Designing a minibinder against a DUF4258 domain-containing protein from Methanocella

Target sequence: MADFHRYPIKLSGHAAERLGERFKLYDEDEIRHYIKNAEVVDPFGKEGSIGILQCRFGDRKLRFVCKISEKVLVVITVEEY

Starting minibinder: MSEKEEIIKRVLEIREKIESAKNFEDVVRVMGKNPYDVADDLSELARRIRELGAFSEKEIEELESIIKRTKRKLYKILNAHLDELANQ

Structure prediction before any mutation:
């Protein structure tokens, strides 16, 4: 299992925009907290493949669609589940 | 047409169109909207399937499997698009 908890987190422009617009999450430390405490609902495979993390956000669920590339956790998009 | 039939038709239509798509531009061409919005549409359909209460357990399993696979292809297309933008 990849130890993504130690990796820097990079948000795509789309993911950052969606977090702000739909969820009013602008603070990188708060976003990082959600991501680091999220459950893995679709595990990361080899370098650069897609994984999905999920956390609770009030009564809602957020899914972070991510990849691990060069020891960076890249958030491709964010969805409400 | 019933709401159940509408949902099934829409899931299968999206699956068929996305199966033919090779990249971000293809999705825009076949769907008339960007891949992020298509993924949102699939998530909403999955929510409607469970909320409607008209689907058997087997039907839910089959439709959610189709939605999951289709969303995974969309995510791969989105990831490839991000890599292209990063190299510009």
């Amino acid at each position: 299992m990849a130890d993504f908890h130690r990796y820097p987190i990079k948000l795509s422009g789309h993911a950052a925009e969606r977090l702000g617009e739909r969820f009013k999450l602008y603070d990188e430390d708060e976003i990082r907290h959600y991501i680091k405490n999220a459950e893995v609902v679709d595990p990361f495979g080899k370098e650069g493949s897609i994984g999905i993390l999920q956390c609770r956000f009030g009564d809602r669920k957020l899914r972070f669609v991510c990849k691990i590339s060069e020891k960076v956790l890249v958030v491709i998009t964010v969805e409400e589940y | 047409m019933s709401e159940k039939e509408e949902i099934i038709k829409r899931v299968l239509e999206i699956r068929e169109k996305i199966e033919s798509a090779k990249n971000f531009e293809d999705v825009v061409r076949v769907m008339g909207k960007n891949p992020y919005d298509v993924a949102d549409d699939l998530s909403e359909l999955a929510r409607r399937i469970r909320e409607l209460g008209a689907f058997s357990e087997k039907e839910i399993e089959e439709l959610e499997s189709i939605i999951k696979r289709t969303k995974r292809k969309l995510y791969k297309i989105l990831n490839a698009h991000l890599d292209e933008l990063a190299n510009q």

All structures and outcomes here are computed predictions of the interface, and none has been checked by experiment.

Round 1. Y36R/N79Q is a large predicted loss against the starting design, which serves as the reference. There, binder Y36 on helix 3 rests against target H14 and T77, while binder N79 on helix 4 hydrogen-bonds to target K67 and lies against K67 and I76. Arginine replaces a flat ring with a flexible, charged chain, and glutamine pushes the amide one carbon farther out. Either could spoil the fit, but the variant has no reliable placement on the target, and the two effects cannot be separated. Neither edit is kept.

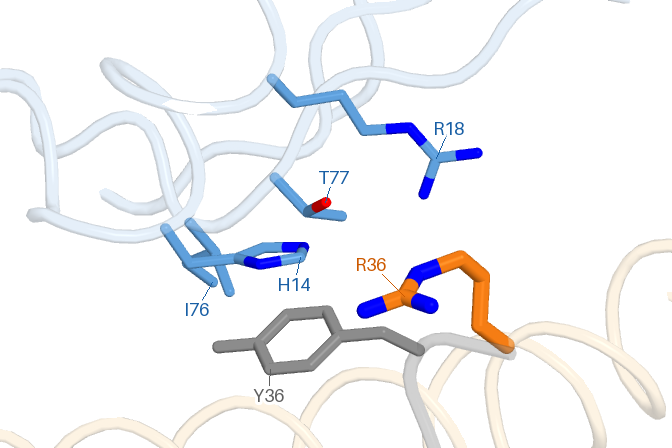
Binder Y36R with target H14, R18, I76 and T77; the old side chain is gray, the new one orange and the target's residues blue. Each close-up shows one of several predicted models, with close polar atoms joined by dashes; only those that persist from model to model count as bonds in the text.

Round 2. Y36S/Y75E is far inferior by the score and is dropped. Binder Y75, on helix 4, normally lies across target I50, I52, V65 and E79, and also hydrogen-bonds to that glutamate. A glutamate at 75 would bring charge to a mostly nonpolar patch that already has an acid beside it, while serine at 36 offers little to pack with. No convincing complex emerges, plausibly because both aromatic contacts go at once.

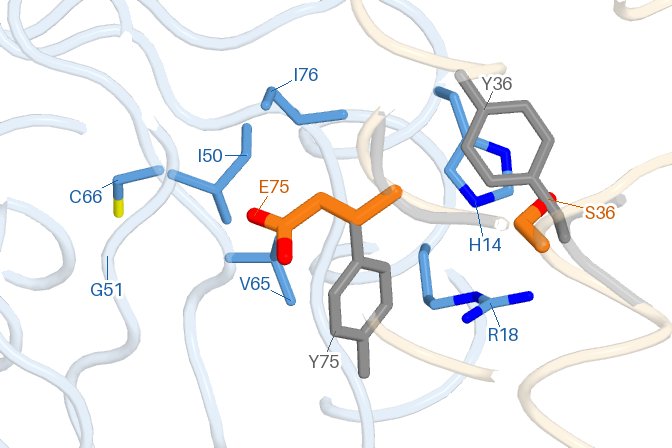
Y75E and Y36S laid onto the reference pose, with target residues including H14, R18, I50, V65 and I76.

Round 3. With R47V/Y75R, the predicted loss is large and the reference stands. Binder R47 on helix 3 only grazes target E80 and Y81, whereas Y75 has extensive contacts to lose. Arginine at 75 could in principle pair with target E79, but its charged tip is a poor partner for the isoleucines and valine. That makes it the likelier culprit, although the binding mode is uncertain and R47V may contribute.

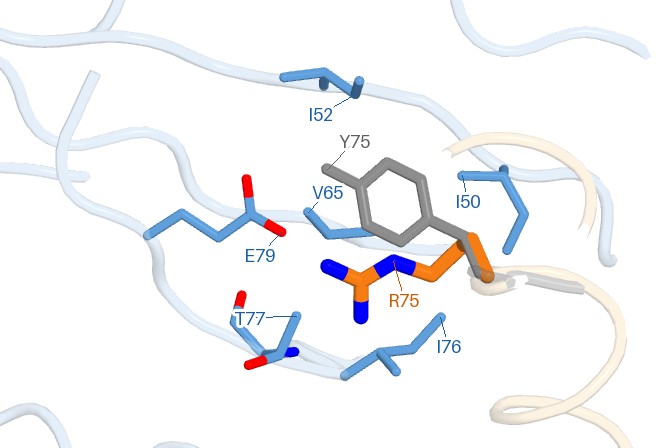
Y75R laid onto the reference pose, with target I50, I52, V65, I76, T77 and E79.

Round 4. N79H, on its own, gives a large predicted loss and is discarded. The binder's asparagine both hydrogen-bonds to target K67 and fits against I76. Histidine can accept a hydrogen bond too, but its ring is bulkier and holds its polar atoms in different places. The variant does not dock convincingly, which suggests that size and geometry matter here as well as polarity.

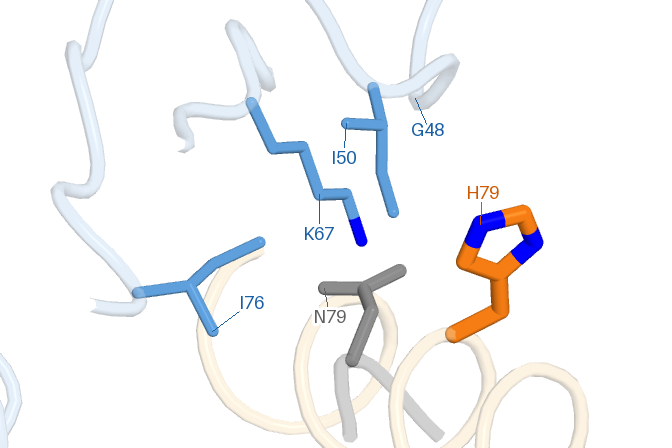
N79H with target G48, I50, K67 and I76.

Round 5. Y75L/L82I comes out far inferior by the score, so neither edit stays. Leucine keeps binder position 75 hydrophobic but gives up the broad ring and the hydroxyl that can bond to target E79. Farther along helix 4, binder L82 sits against target S12 and I76, and isoleucine moves its branch next to the backbone, a shape helices accommodate less readily. With no trustworthy pose, all I can infer is that staying nonpolar at both sites is not enough.

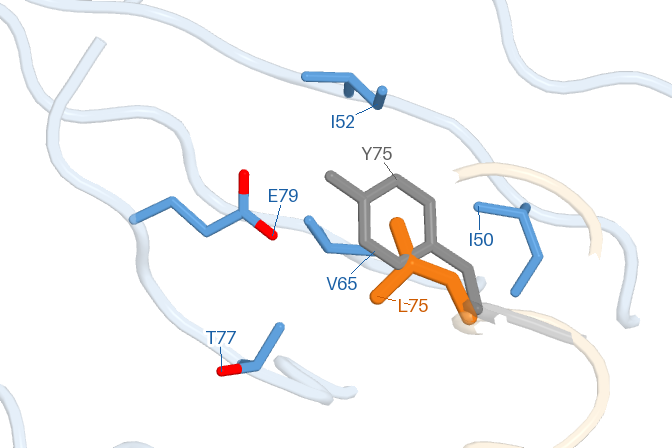
Y75L laid onto the reference pose, with target I50, I52, V65, T77 and E79.

Round 6. For S43N/Y75F the result is a large predicted loss, and the pair is set aside. In the reference, binder S43 on helix 3 and Y75 each hydrogen-bond to target E79. Phenylalanine retains the ring but cannot make that bond, and asparagine changes the reach of the other donor. Disturbing both partners of the glutamate may be why the complex is no longer well defined, though this does not isolate the value of the tyrosine hydroxyl.

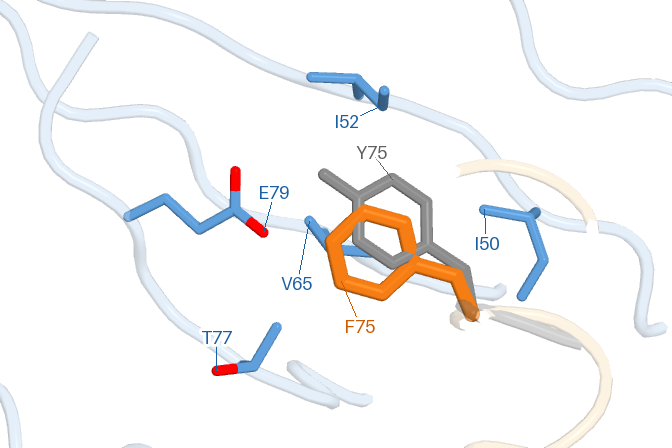
Y75F laid onto the reference pose, with target I50, I52, V65, T77 and E79.

Round 7. Y75P is far inferior to the reference by the score and is not kept. Proline cannot cover target I50, I52 and V65 as tyrosine does, nor bond to E79. It also lacks the backbone NH that a helix needs, so it may distort helix 4. The variant finds no dependable position on the target, and either the missing contacts or a bent helix could account for that.

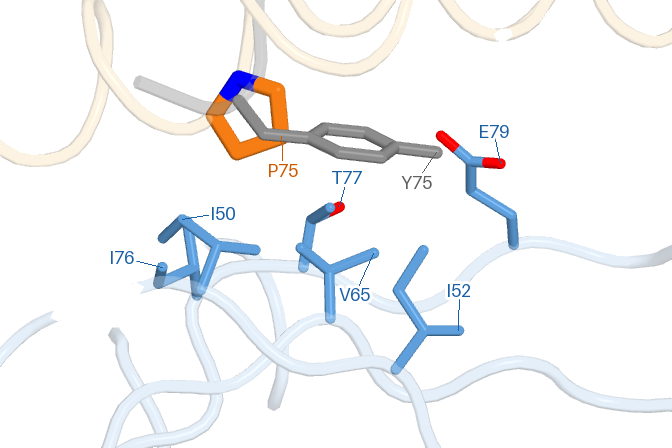
Y75P laid onto the reference pose, with target I50, I52, V65, I76, T77 and E79.

Round 8. K71N/Y75Q produces a large predicted loss, leaving the reference unchanged. Binder K71, a turn before Y75 on helix 4, forms a salt bridge with target E79 that neutral asparagine cannot make. Glutamine at 75 can still hydrogen-bond, but has much less nonpolar surface for the target's hydrophobic patch. The docking is unresolved, and since the ring is gone too, this says little about the lysine itself.

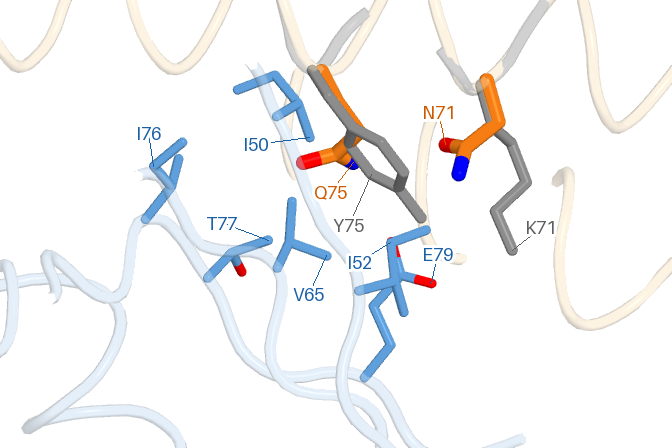
Y75Q and K71N laid onto the reference pose, with target I50, I52, V65, I76, T77 and E79.

Round 9. By the score, L82W/D83M is far inferior, and both edits are dropped. Tryptophan puts a much larger group where binder L82 meets target S12 and I76. Next door on helix 4, methionine removes the charge that lets binder D83 form a salt bridge with target K67. Crowding, the missing ion pair or both could explain why no reliable complex is predicted.

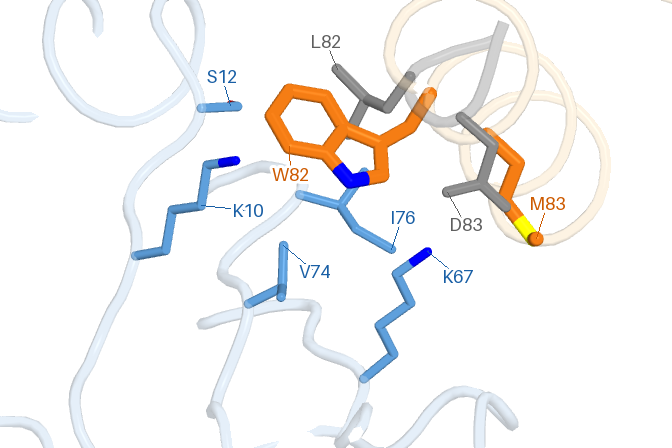
L82W and D83M with target K10, S12, K67, V74 and I76.

Round 10. D40Q/L82I is a clear predicted loss and is not carried forward. Binder D40 on helix 3 forms salt bridges with target R18 and R22, though it also sits near the like-charged target E79. Glutamine would ease that repulsion at the cost of the ion pairs, while isoleucine reshapes the contact with target S12 and I76. The trade appears unfavorable, but the pose is uncertain and neither edit can be singled out.

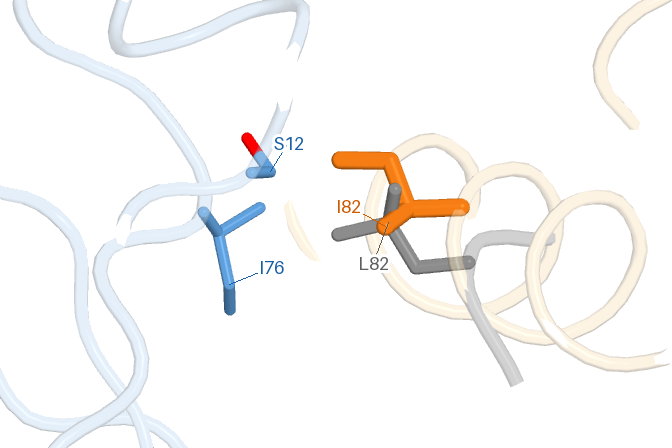
L82I with target S12 and I76.

Round 11. N79E is inferior by the score, so the binder keeps its asparagine. On paper, glutamate could turn the hydrogen bond with target K67 into a salt bridge, yet no credible bound arrangement results. Like glutamine and histidine, it is larger than asparagine, so limited room beside target K67 and I76 is one possible reason. It would also add a negative charge a turn away from binder D83.

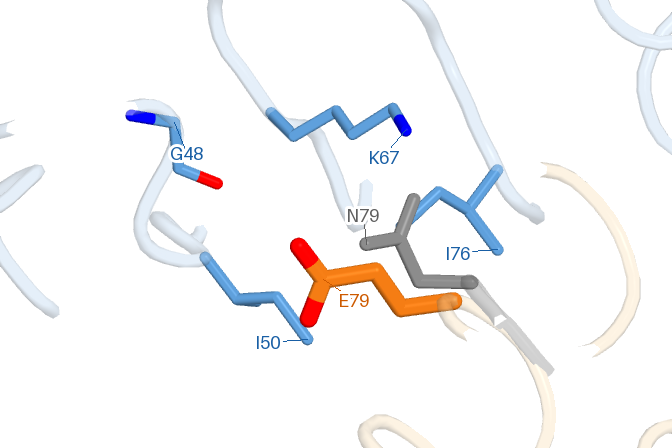
N79E with target G48, I50, K67 and I76.

Round 12. Y75R, this time alone, brings a large predicted loss and is discarded. Once more the binder has no settled placement, so the arginine is sufficient to cause a loss like that of round 3. A possible ion pair with target E79 apparently cannot replace a tyrosine that both bonds to it and covers I50, I52 and V65.

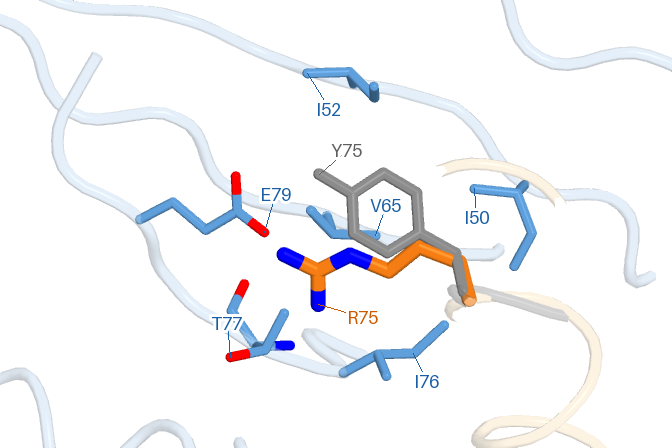
The single edit Y75R laid onto the reference pose, with target I50, I52, V65, I76, T77 and E79.

Round 13. D40V proves far inferior by the score, and the reference holds. Valine cannot form the aspartate's salt bridges with target R18 and R22, and it would leave a nonpolar group among charged residues. No firm pose is available to inspect, but this single edit suggests that the arginine pairing is worth more than relief from the repulsion with target E79.

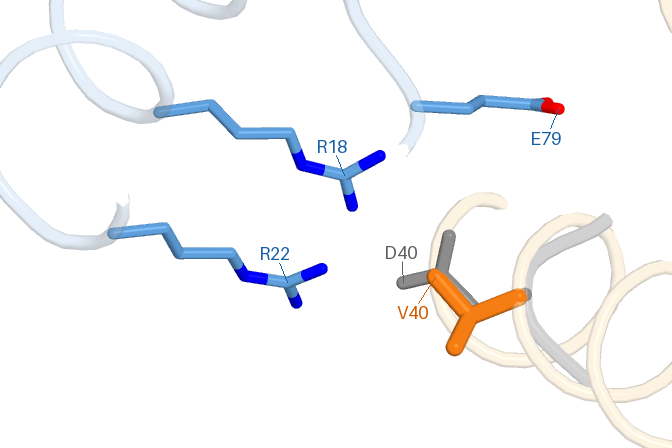
D40V laid onto the reference pose, with target R18, R22 and E79.

Round 14. L82F registers a plain predicted loss and is not adopted. Phenylalanine is hydrophobic like leucine, but presents a wider, rigid ring to target S12 and I76, and the variant's position on the target is uncertain. Together with the isoleucine and tryptophan variants, both of which carried a second edit, this hints that the site prefers leucine's particular shape.

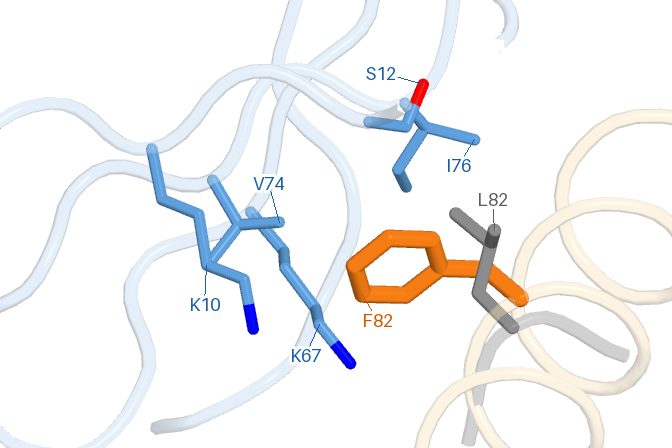
L82F with target K10, S12, K67, V74 and I76.

Round 15. K71L is a large predicted gain and becomes the reference. The binder gives up the lysine's salt bridge with target E79, and the leucine only brushes target R63. The new bonds appear on binder helix 3: the Y36 backbone hydrogen-bonds to target R18, D37 forms a salt bridge with R18, and S43 hydrogen-bonds to R63. Leucine's own contact hardly explains the gain. Perhaps removing a positive charge near R63 lets the helices seat better, and leucine's liking for helices may help.

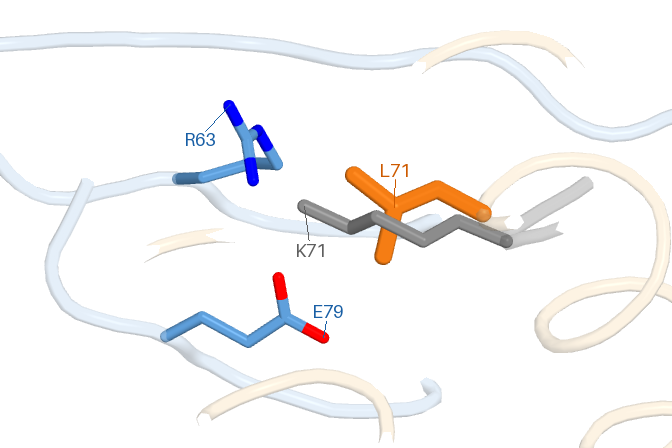
K71L with target R63 and E79.

Round 16. Y36W/D40N, made on the K71L reference, is far inferior by the score and is dropped. Binder Y36 had packed against target H14 and T77 with its backbone bonded to R18, an arrangement that a larger ring might disturb. Asparagine resembles D40 in shape but lacks the charge for target R18 and R22. The complex cannot be placed with confidence, which fits the earlier losses on removing that acid, though tryptophan may share the blame.

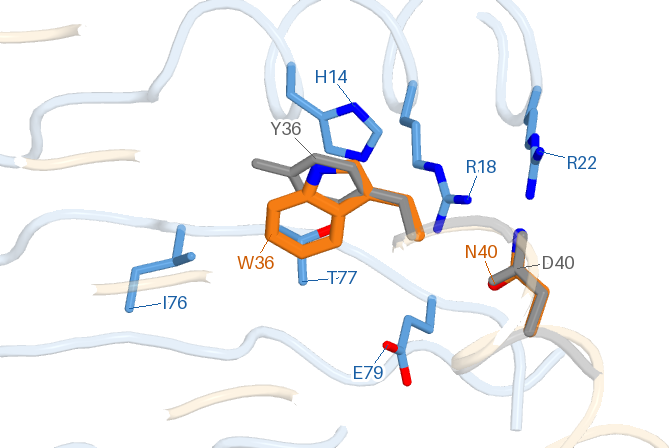
Y36W and D40N laid onto the reference pose, with target H14, R18, R22, I76, T77 and E79.

Round 17. L78M/N79S is clearly superior by the score, and both edits join K71L. On helix 4, binder L78 had only skimmed target I76 and T77, whereas the longer, flexible methionine packs against I76. Serine keeps the hydrogen bond to target K67 while shedding the asparagine's packing on K67 and I76. Elsewhere, binder D40 is no longer close to target E79, and binder Y75 loses a hydrogen bond to target R63 that the reference had. The pair may work by dividing the jobs of packing and hydrogen bonding, but neither edit was tested alone.

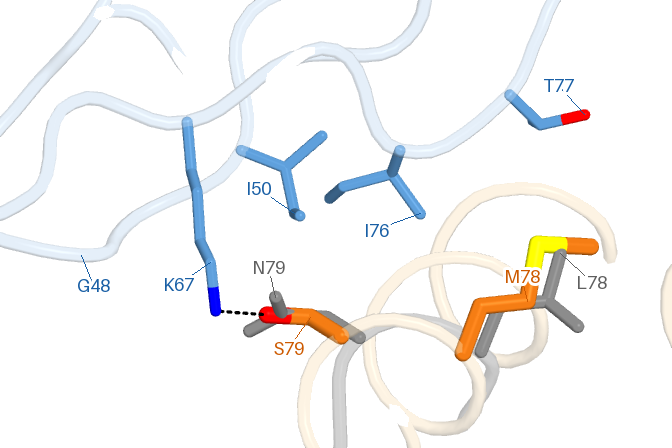
N79S and L78M with target G48, I50, K67, I76 and T77.

The best design overall is K71L/L78M/N79S, which is far superior to the start by the score and has a confidently predicted interface.

Final sequence: MSEKEEIIKRVLEIREKIESAKNFEDVVRVMGKNPYDVADDLSELARRIRELGAFSEKEIEELESIIKRTLRKLYKIMSAHLDELANQ

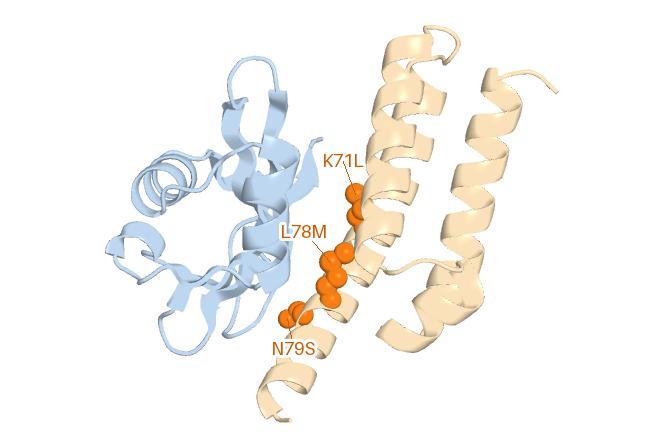
The whole final complex, with the target pale blue, the binder pale orange and the side chains that differ from the start as orange spheres.

On binder helix 3, the predictions favor an acid at 40 to pair with target R18 and R22. They also support keeping Y36 against target H14 and T77, and S43, which ends up hydrogen-bonded to target R63, although those two were only changed alongside other residues. In the final model, binder R47 adds a hydrogen bond to the target E80 backbone and packs against Y81.

On helix 4, the predictions favor tyrosine at 75, with its ring over target I50, I52 and V65 and a hydrogen bond to E79. They prefer leucine to lysine at 71, and the combination of methionine at 78 for target I76 with a small, polar serine at 79 for K67. Binder L82 remains against target S12, while binder R72 and D83 form salt bridges with target D42 and K67, respectively.

The changes to avoid, going by these predictions, are replacing Y75, neutralizing D40, enlarging residue 79 and putting an aromatic ring at 82. Judge charged residues in context, since the largest predicted gain comes from an edit that gives up a salt bridge.